The target is a VPS37 C-terminal domain-containing protein from flowering plants (Mesangiospermae). Its site consists of two helical stretches and the loop between them, and mixes hydrophobic side chains with polar and charged ones.

Target sequence: MFKYLWGSGGSQEEQNRPQMDWSSRPSTSANFNNQLYLQQQSNSRIPLPNTQCSPADSANIRDLLNAKSLDEIKKLQSDKDAYIQFLLSLEEVKLQNNVYDELQKETLQIARENLEKEPRILELKDQCTIIRTTDLAAALEKLSRLERQKEESIRGFSPSVLLQELQEAMDRAEDETENLQRQLIGKEIEPAMFLQECKKLRTTYQRRALIHLAAQTPFPG

The starting design is a 65-residue minibinder that meets this site with two helices: SGDGDEERRKRAIRILFRRAMALADRATAYLAANDPGDDSDDQIEFIEDLFDEAEELLIIVYALF

Modelled complex:
Amino acid sequence: MFKYLWGSGGSQEEQNRPQMDWSSRPSTSANFNNQLYLQQQSNSRIPLPNTQCSPADSANIRDLLNAKSLDEIKKLQSDKDAYIQFLLSLEEVKLQNNVYDELQKETLQIARENLEKEPRILELKDQCTIIRTTDLAAALEKLSRLERQKEESIRGFSPSVLLQELQEAMDRAEDETENLQRQLIGKEIEPAMFLQECKKLRTTYQRRALIHLAAQTPFPG
Amino acid sequence: SGDGDEERRKRAIRILFRRAMALADRATAYLAANDPGDDSDDQIEFIEDLFDEAEELLIIVYALF
């Protein structure tokens, strides 16, 4: 799940990383090191000795050599600098060097552009870490706290606990009624006041009794 | 004589008090079973009459003590 989130954020770079970064980097680094090595040992614009010379290129070189005097040819055979200047003057070598230079420039520009992206990537990575360690962590803790409060509240409202508390309240109301009767008999309270207090206690008591009965039956009358 | 009069007084008190409490219980049971404000004027008057009769009996009980 989270791999697609990171892949979406850097999918071009990360999709290319195994092939583009590593396999290209060893191949590119190997080619780049070979290029630097060749440049250090010889003129960087001199091609490697190989079989790249086509029959048309050989004919052009032969024509150029045929136009040279014997002394000029001897100088090319004996003077390394003269030989190198002749190679560099060939149109095919110039074209090959130009392609090589342009490819090198493009490679360096792409590398520079990639390195310039690194600070942005690191900044975004830090921002993600901050969000995870602060905002997300705080939200999860609040959720856990609210779940505990809900569970504690539900435990206090169980039907059996509520019925027991209701029965205890009804028992206390009965005791208070008996106390009022004793006060009436002892003439500590007059009949009007006695009846007023009994009305309050007995109405509350009987409502609680109806609620208690209804809570015990599926179909209260 | 004292003993016979005392026994009649105690019996009267017991009977009258029991009746007064029965009237009051009947009225409060009706109040507990019904929603306030749904009662008709006749029903409210009936409930008040029950409480008034209970009070009259309690006044007699009070005087006997």
């Amino acid at each position: 799940m989270f791999k697609y989130l990171w892949g979406s954020g850097g999918s071009q770079e990360e999709q290319n990383r195994p092939q583009m970064d590593w396999s290209s980097r060893p191949s590119t680094s190997a080619n780049f090191n070979n290029q630097l090595y060749l440049q250090q040992q010889s003129n960087s614009r001199i091609p490697l000795p190989n079989t790249q010379c086509s029959p048309a290129d050989s004919a052009n070189i032969r024509d150029l050599l045929n136009a040279k005097s014997l002394d000029e040819i001897k100088k090319l055979q004996s003077d390394k600098d003269a030989y190198i200047q002749f190679l560099l003057s060939l149109e095919e070598v110039k074209l090959q060097n130009n392609v090589y230079d342009e490819l090198q420039k493009e490679t360096l520009q792409i590398a520079r552009e990639n390195l310039e992206k690194e600070p942005r990537i690191l900044e975004l990575k830090d921002q993600c870490t901050i969000i995870r360690t602060t905002d997300l962590a705080a939200a999860l803790e609040k959720l856990s706290r609210l779940e505990r409060q809900k569970e504690e509240s539900i435990r206090g409202f169980s039907p059996s606990v509520l019925l027991q508390e209701l029965q205890e309240a009804m028992d206390r109301a009965e005791d208070e009624t008996e106390n009022l009767q004793r006060q009436l008999i002892g003439k500590e309270i007059e009949p009007a006041m006695f009846l007023q207090e009994c009305k309050k206690l007995r109405t509350t008591y009987q409502r609680r009794a109806l609620i208690h009965l209804a809570a015990q039956t599926p179909f209260p009358g | 004589s004292g003993d016979g009069d005392e026994e009649r007084r105690k019996r009267a008190i017991r009977i009258l008090f029991r009746r007064a409490m029965a009237l009051a219980d009947r009225a409060t049971a009706y109040l507990a079973a019904n929603d306030p404000g749904d009662d008709s004027d006749d029903q409210i008057e009936f409930i008040e009459d029950l409480f008034d009769e209970a009070e009259e009996l309690l006044i007699i009980v009070y005087a006997l003590f």

All structures and effects described here come from computation, not from experiment. Each variant makes one replacement in the template, meaning the best design so far. Residues numbered up to 65 are the binder's, and higher numbers are the target's.

## Thr28 to Gln

Replacing Thr28 with Gln, in the binder's first helix, is predicted to impair binding severely. Threonine lies against target Arg202 and hydrogen-bonds to Gln206, whereas the variant has no reliable placement on the target. Glutamine can also form hydrogen bonds, but may be too long for this space. The starting design remains the template.

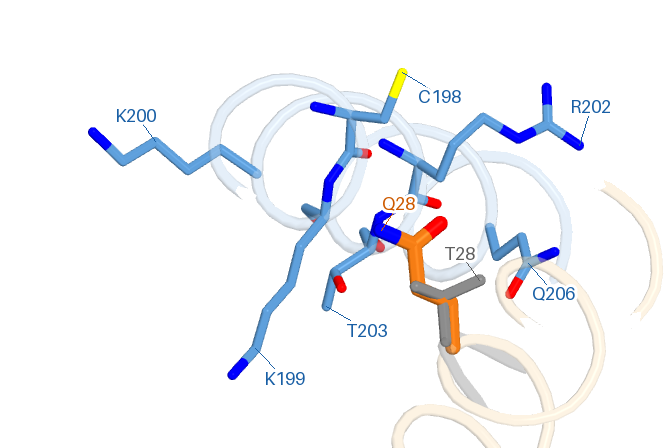
Thr28 to Gln overlaid on the template's pose, with the old side chain gray, the new one orange and target residues, including Arg202 and Gln206, blue. In every panel, a dashed line is a polar contact in that particular model; the text goes by what most predictions agree on, which may be fewer bonds.

## Ala29 to Leu

Ala29 to Leu, one position along, is predicted to improve binding. Alanine's contact is a backbone hydrogen bond with target Gln206, while leucine packs against that residue. The larger nonpolar side chain probably covers surface that a methyl group cannot reach. This variant becomes the template.

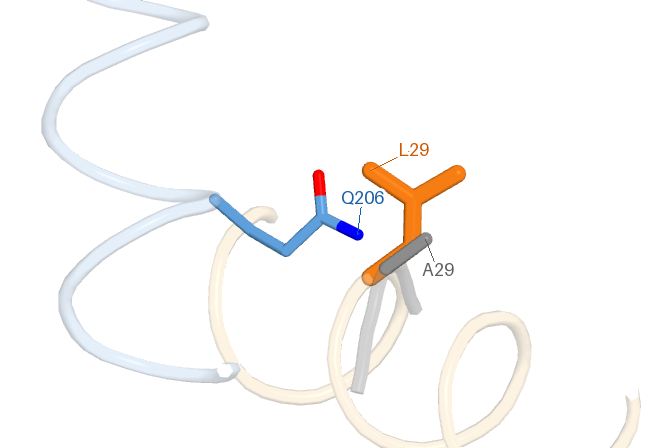
Ala29 to Leu beside target Gln206.

## Ala54 to Ile

In the second helix, Ala54 to Ile is predicted to be very harmful. Alanine sits against target Leu195, and with isoleucine no dependable complex emerges. Although both are nonpolar, a bulky branched side chain may hold the helices apart where a methyl group lets them meet. Ala54 stays.

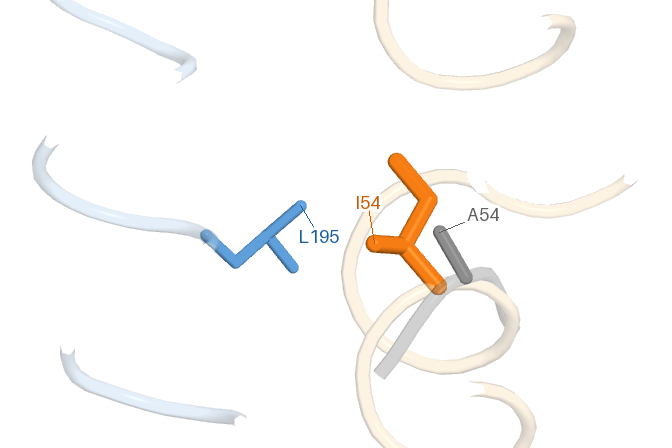
Ala54 to Ile overlaid on the template's pose, next to target Leu195.

## Tyr62 to Arg

Tyr62 to Arg, late in the second helix, is predicted to impair binding greatly. Tyrosine touches target Leu184, Lys187, Glu190 and Pro191, in and around the loop. The arginine variant cannot be placed with confidence, which suggests that a flexible, charged chain is a poor substitute for the broad ring. It is not kept.

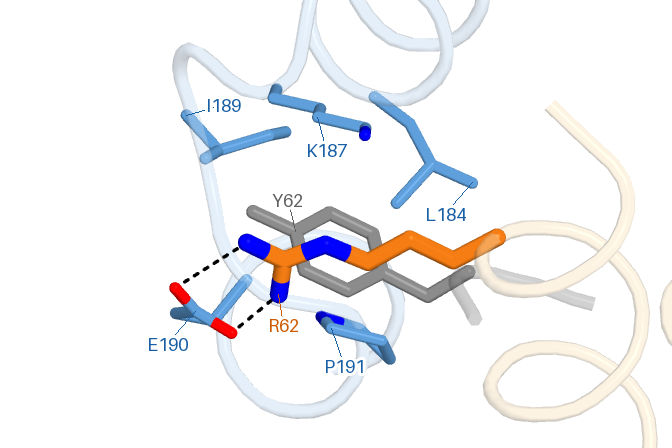
Tyr62 to Arg among target Leu184, Lys187, Glu190 and Pro191.

## Ile59 to Leu

The replacement Ile59 to Leu is predicted to be harmful. Both isomers reach target Pro191 from the second helix, but in the variant binder Leu58 also meets Pro191 and binder Phe51 loses target Leu195. Moving the side-chain branch may shift how the whole helix sits, so even a conservative change can have distant effects. The template retains Ile59.

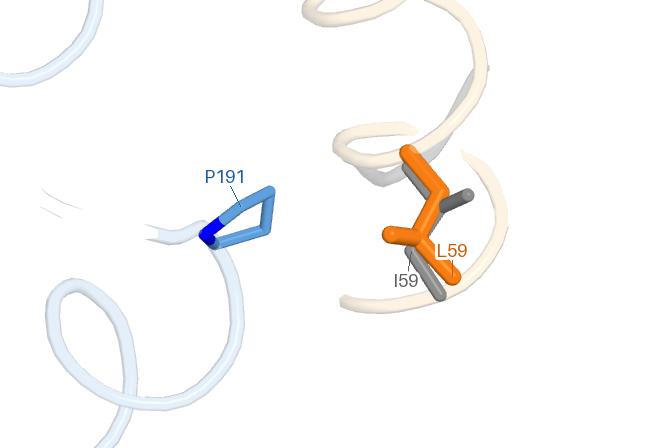
Ile59 to Leu beside target Pro191.

## Leu58 to Ile

Leu58 to Ile is predicted to be harmless, with no clear gain. Leucine contacts target Phe194 and Leu195; isoleucine keeps Phe194 and exchanges Leu195 for Leu184 and Pro191. Meanwhile, binder Ala54, Glu55 and Tyr62 lose target Leu195, Ala192 and Glu190, respectively. The gains and losses appear to cancel, and Leu58 stays.

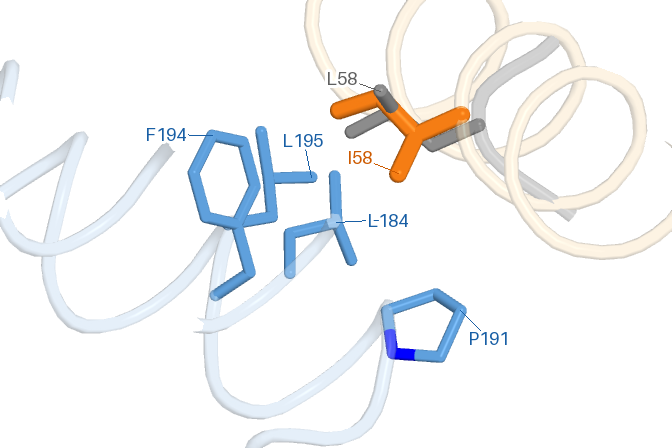
Leu58 to Ile with target Leu184, Pro191, Phe194 and Leu195.

## Phe17 to Met

Back in the first helix, Phe17 to Met is predicted to be helpful. In the template, the ring rests on target Gln181 and Phe194, while methionine reaches Gln181, Leu184 and Ile185. Its flexible chain may follow this aliphatic patch more closely than a rigid ring does.

Along the same helix, Met21 gains target Cys198, Thr28 gains Lys199, and Asp25 gains a backbone hydrogen bond with Gln206. In the second helix, Ala54 and Glu55 lose target Leu195 and Ala192. Met17 joins Leu29 in the template.

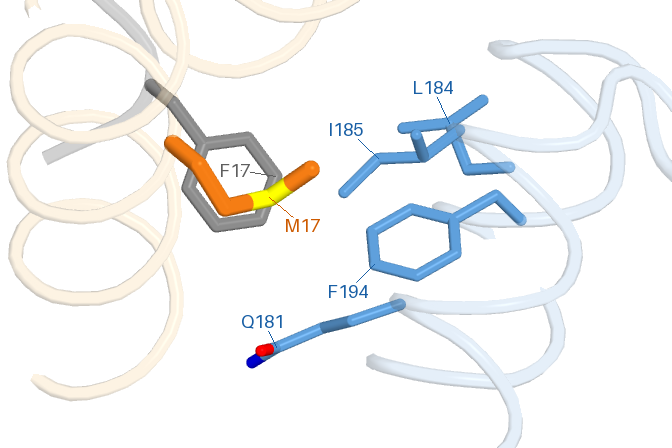
Phe17 to Met with target Gln181, Leu184, Ile185 and Phe194.

## Asp25 to Thr

Asp25 to Thr is predicted to impair binding sharply. From the first helix, aspartate forms a salt bridge with target Arg202 and a backbone hydrogen bond with Gln206. The variant finds no convincing position on the target, plausibly because neutral threonine cannot supply the charge pairing. Asp25 is retained.

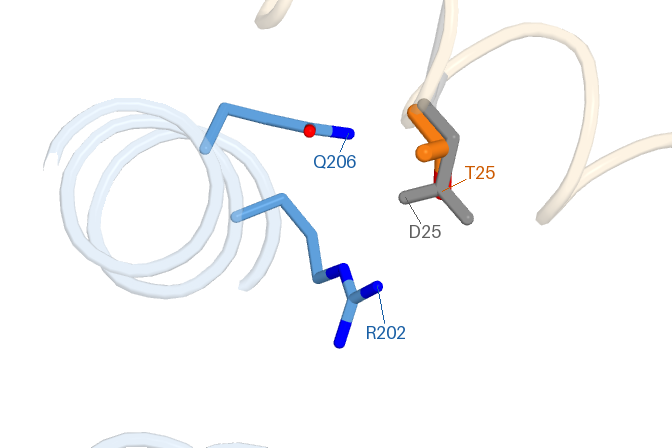
Asp25 to Thr overlaid on the template's pose, near target Arg202 and Gln206.

## Tyr62 to Glu

Changing Tyr62 to Glu is predicted to be highly harmful. The ring's contacts with target Leu184, Lys187 and Pro191 give way to an uncertain arrangement of the two proteins. Glutamate could in principle pair with Lys187, but that apparently cannot make up for the lost packing. The template is unchanged.

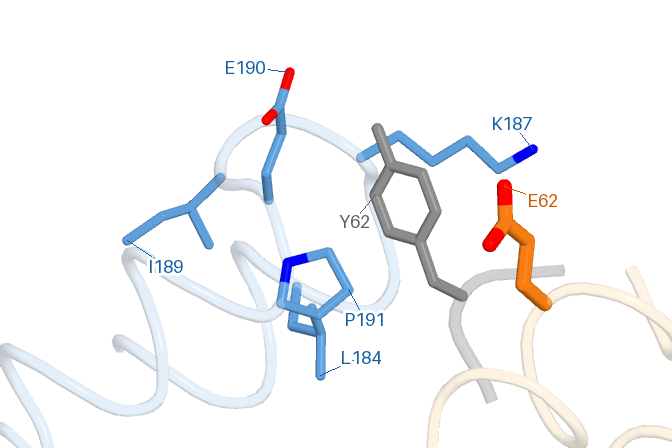
Tyr62 to Glu on the template's pose, with target Leu184, Lys187, Glu190 and Pro191.

## Tyr62 to Asp

Tyr62 to Asp is predicted to impair binding severely. Where tyrosine spans target Leu184, Lys187 and Pro191, aspartate yields no trustworthy complex. It offers even less nonpolar surface than glutamate, and its charge may be unwelcome near target Glu190. Tyr62 stays.

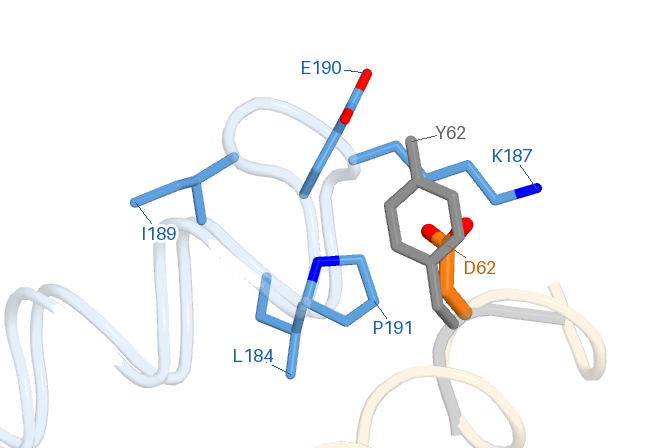
Tyr62 to Asp on the template's pose, near target Leu184, Lys187, Glu190 and Pro191.

## Met21 to Trp

Met21 to Trp, in the first helix, is predicted to be harmful. Methionine lies on target Phe194 and Cys198, whereas tryptophan meets Thr177 and Arg202. Binder Met17 also loses target Gln181 and Ile185, suggesting that the large ring displaces its neighbor. New contacts from binder Leu31 to Lys199 and Ala54 to Leu195 do not compensate, and Met21 is kept.

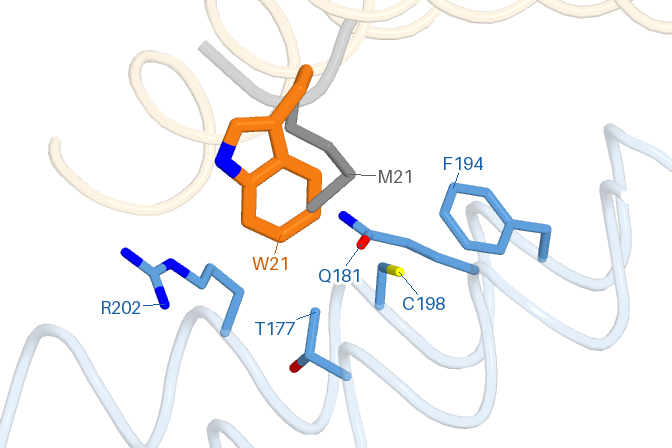
Met21 to Trp with target Thr177, Phe194, Cys198 and Arg202.

## Asp25 to Arg

The charge reversal Asp25 to Arg is predicted to be very harmful. It removes the acidic partner of target Arg202, and the binder's position becomes uncertain. Repulsion between the arginines may contribute, although the threonine variant suggests that losing aspartate is damaging enough. The template keeps Asp25.

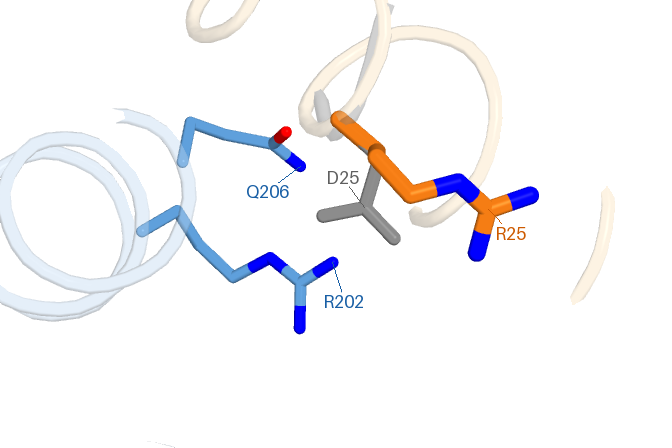
Asp25 to Arg beside target Arg202 and Gln206.

## Phe51 to Val

Phe51 to Val is predicted to impair binding greatly. Phenylalanine extends from the second helix to target Leu195 and Lys199, whose long hydrocarbon stem can support a ring. Valine is hydrophobic too, but probably too short to bridge them, and no reliable complex results. Phe51 remains.

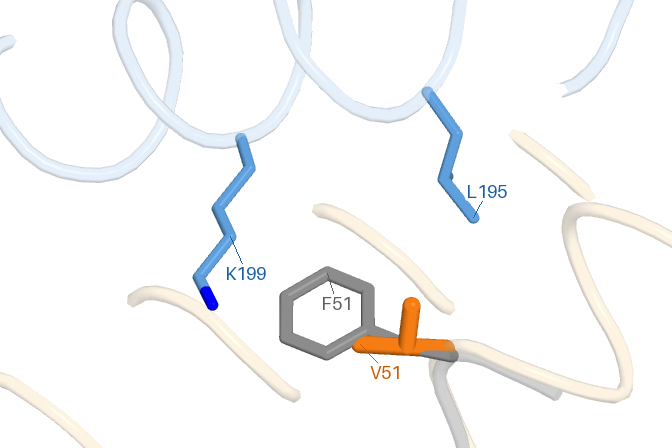
Phe51 to Val overlaid on the template's pose, with target Leu195 and Lys199.

## Tyr62 to Arg, with Met17

Repeated on the template that now carries Met17, Tyr62 to Arg is again predicted to be very harmful. Tyrosine's packing against target Leu184, Lys187 and Pro191 is replaced by no well-defined interface. The improvement in the first helix does not seem to lessen the need for this ring, which is retained.

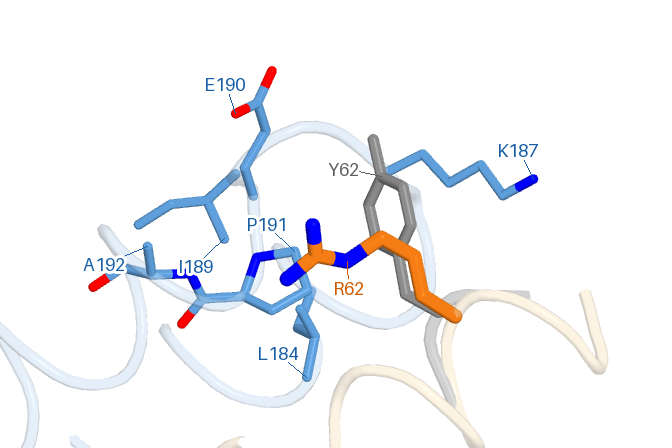
Tyr62 to Arg on the template's pose, among target Leu184, Lys187, Glu190 and Pro191.

## Phe65 to Ala

At the binder's C-terminus, Phe65 to Ala is predicted to improve binding. Phenylalanine touches target Ile185 and Lys187, while alanine keeps only Ile185, and binder Thr28 loses target Lys199. These contacts do not explain the gain, though a small residue may be easier to accommodate beside the target's loop. Ala65 is carried forward in the template.

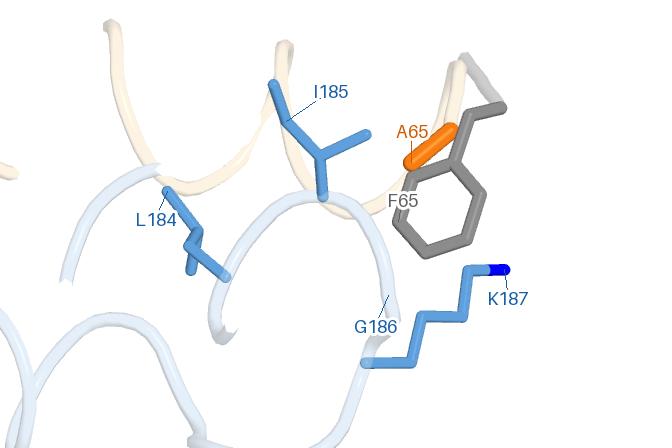
Phe65 to Ala with target Leu184, Ile185, Gly186 and Lys187.

## Thr28 to Ser

Thr28 to Ser is predicted to leave binding about the same. Serine preserves threonine's contacts with target Arg202 and Thr203, although binder Asp25 loses its backbone hydrogen bond with Gln206. Taken with the glutamine variant, this suggests that compactness matters more here than threonine's methyl group. The template keeps Thr28.

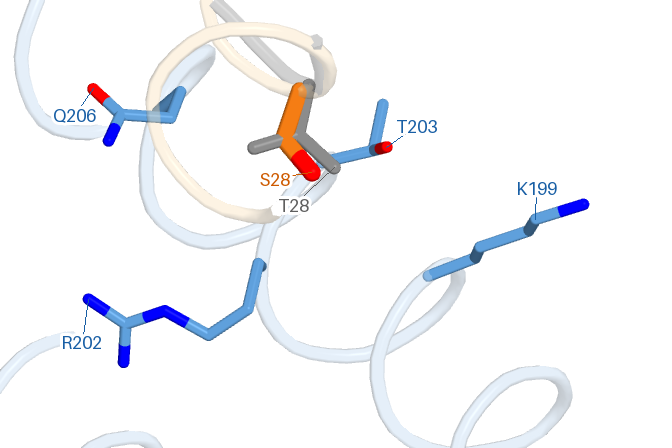
Thr28 to Ser near target Lys199, Arg202, Thr203 and Gln206.

## Met17 to His

Replacing Met17 with His is predicted to impair binding. Histidine hydrogen-bonds to target Gln181 and touches Phe194, but gives up methionine's contacts with Leu184 and Ile185. Binder Ile13, Met21 and Leu58 also lose target Ile185, Arg202 and Leu184, respectively. The new hydrogen bond seems worth less than the lost packing, and Met17 stays.

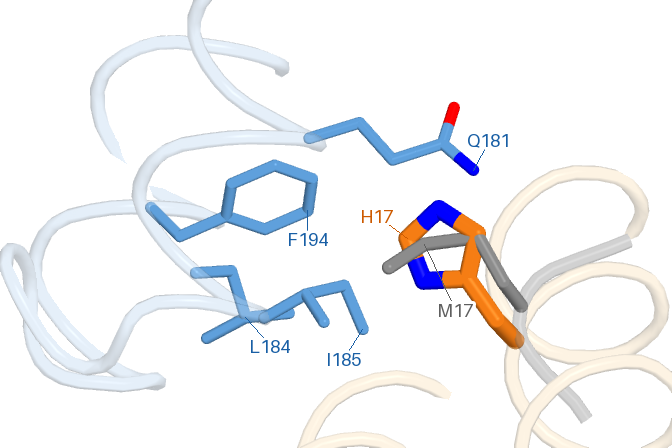
Met17 to His among target Gln181, Leu184, Ile185 and Phe194.

## Val61 to Ala

Val61 to Ala, in the second helix, is predicted to be harmless but of no clear benefit. Valine only grazes target Leu184 and Ile185, and alanine makes no lasting contact, while binder Met21 gains target Gln181. The position appears peripheral, and the template is unchanged.

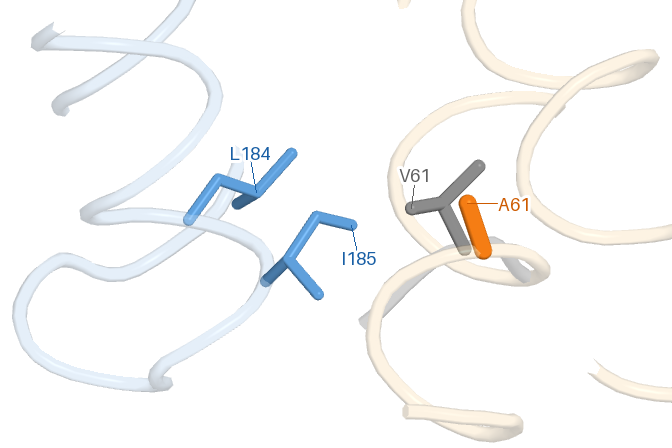
Val61 to Ala near target Leu184 and Ile185.

## The final design and what the target wants

The best design carries Phe17 to Met, Ala29 to Leu and Phe65 to Ala. Together they are predicted to improve binding greatly over the start, and the interface is modelled with confidence.

Final sequence: SGDGDEERRKRAIRILMRRAMALADRATLYLAANDPGDDSDDQIEFIEDLFDEAEELLIIVYALA

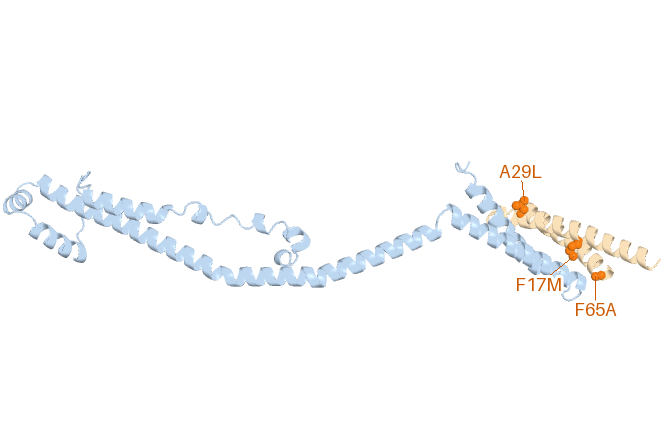
The final complex, with the target pale blue, the binder pale orange and side chains that differ from the start as orange spheres.

On the binder's first helix, the predictions favor flexible nonpolar side chains at positions 17 and 21: Met17 against target Gln181, Leu184 and Ile185, and Met21 against Phe194 and Cys198. The rings tried at these positions fare worse. Further along, they favor Asp25 for its salt bridge with target Arg202, a compact threonine or serine at 28 rather than glutamine, and leucine at 29 against target Gln206 and Leu210.

On the second helix, they favor two aromatic anchors, Phe51 on target Leu195 and Lys199, and Tyr62 on Leu184, Lys187 and Pro191. Between them, position 54 does better small, 58 accepts leucine or isoleucine, and 59 prefers isoleucine. Position 61 tolerates trimming, and alanine is favored over phenylalanine at 65. The changes predicted to cost most, and so the first to avoid, are removing the acid at 25, enlarging 28 or 54, shrinking 51, and exchanging Tyr62 for a charged residue of either sign.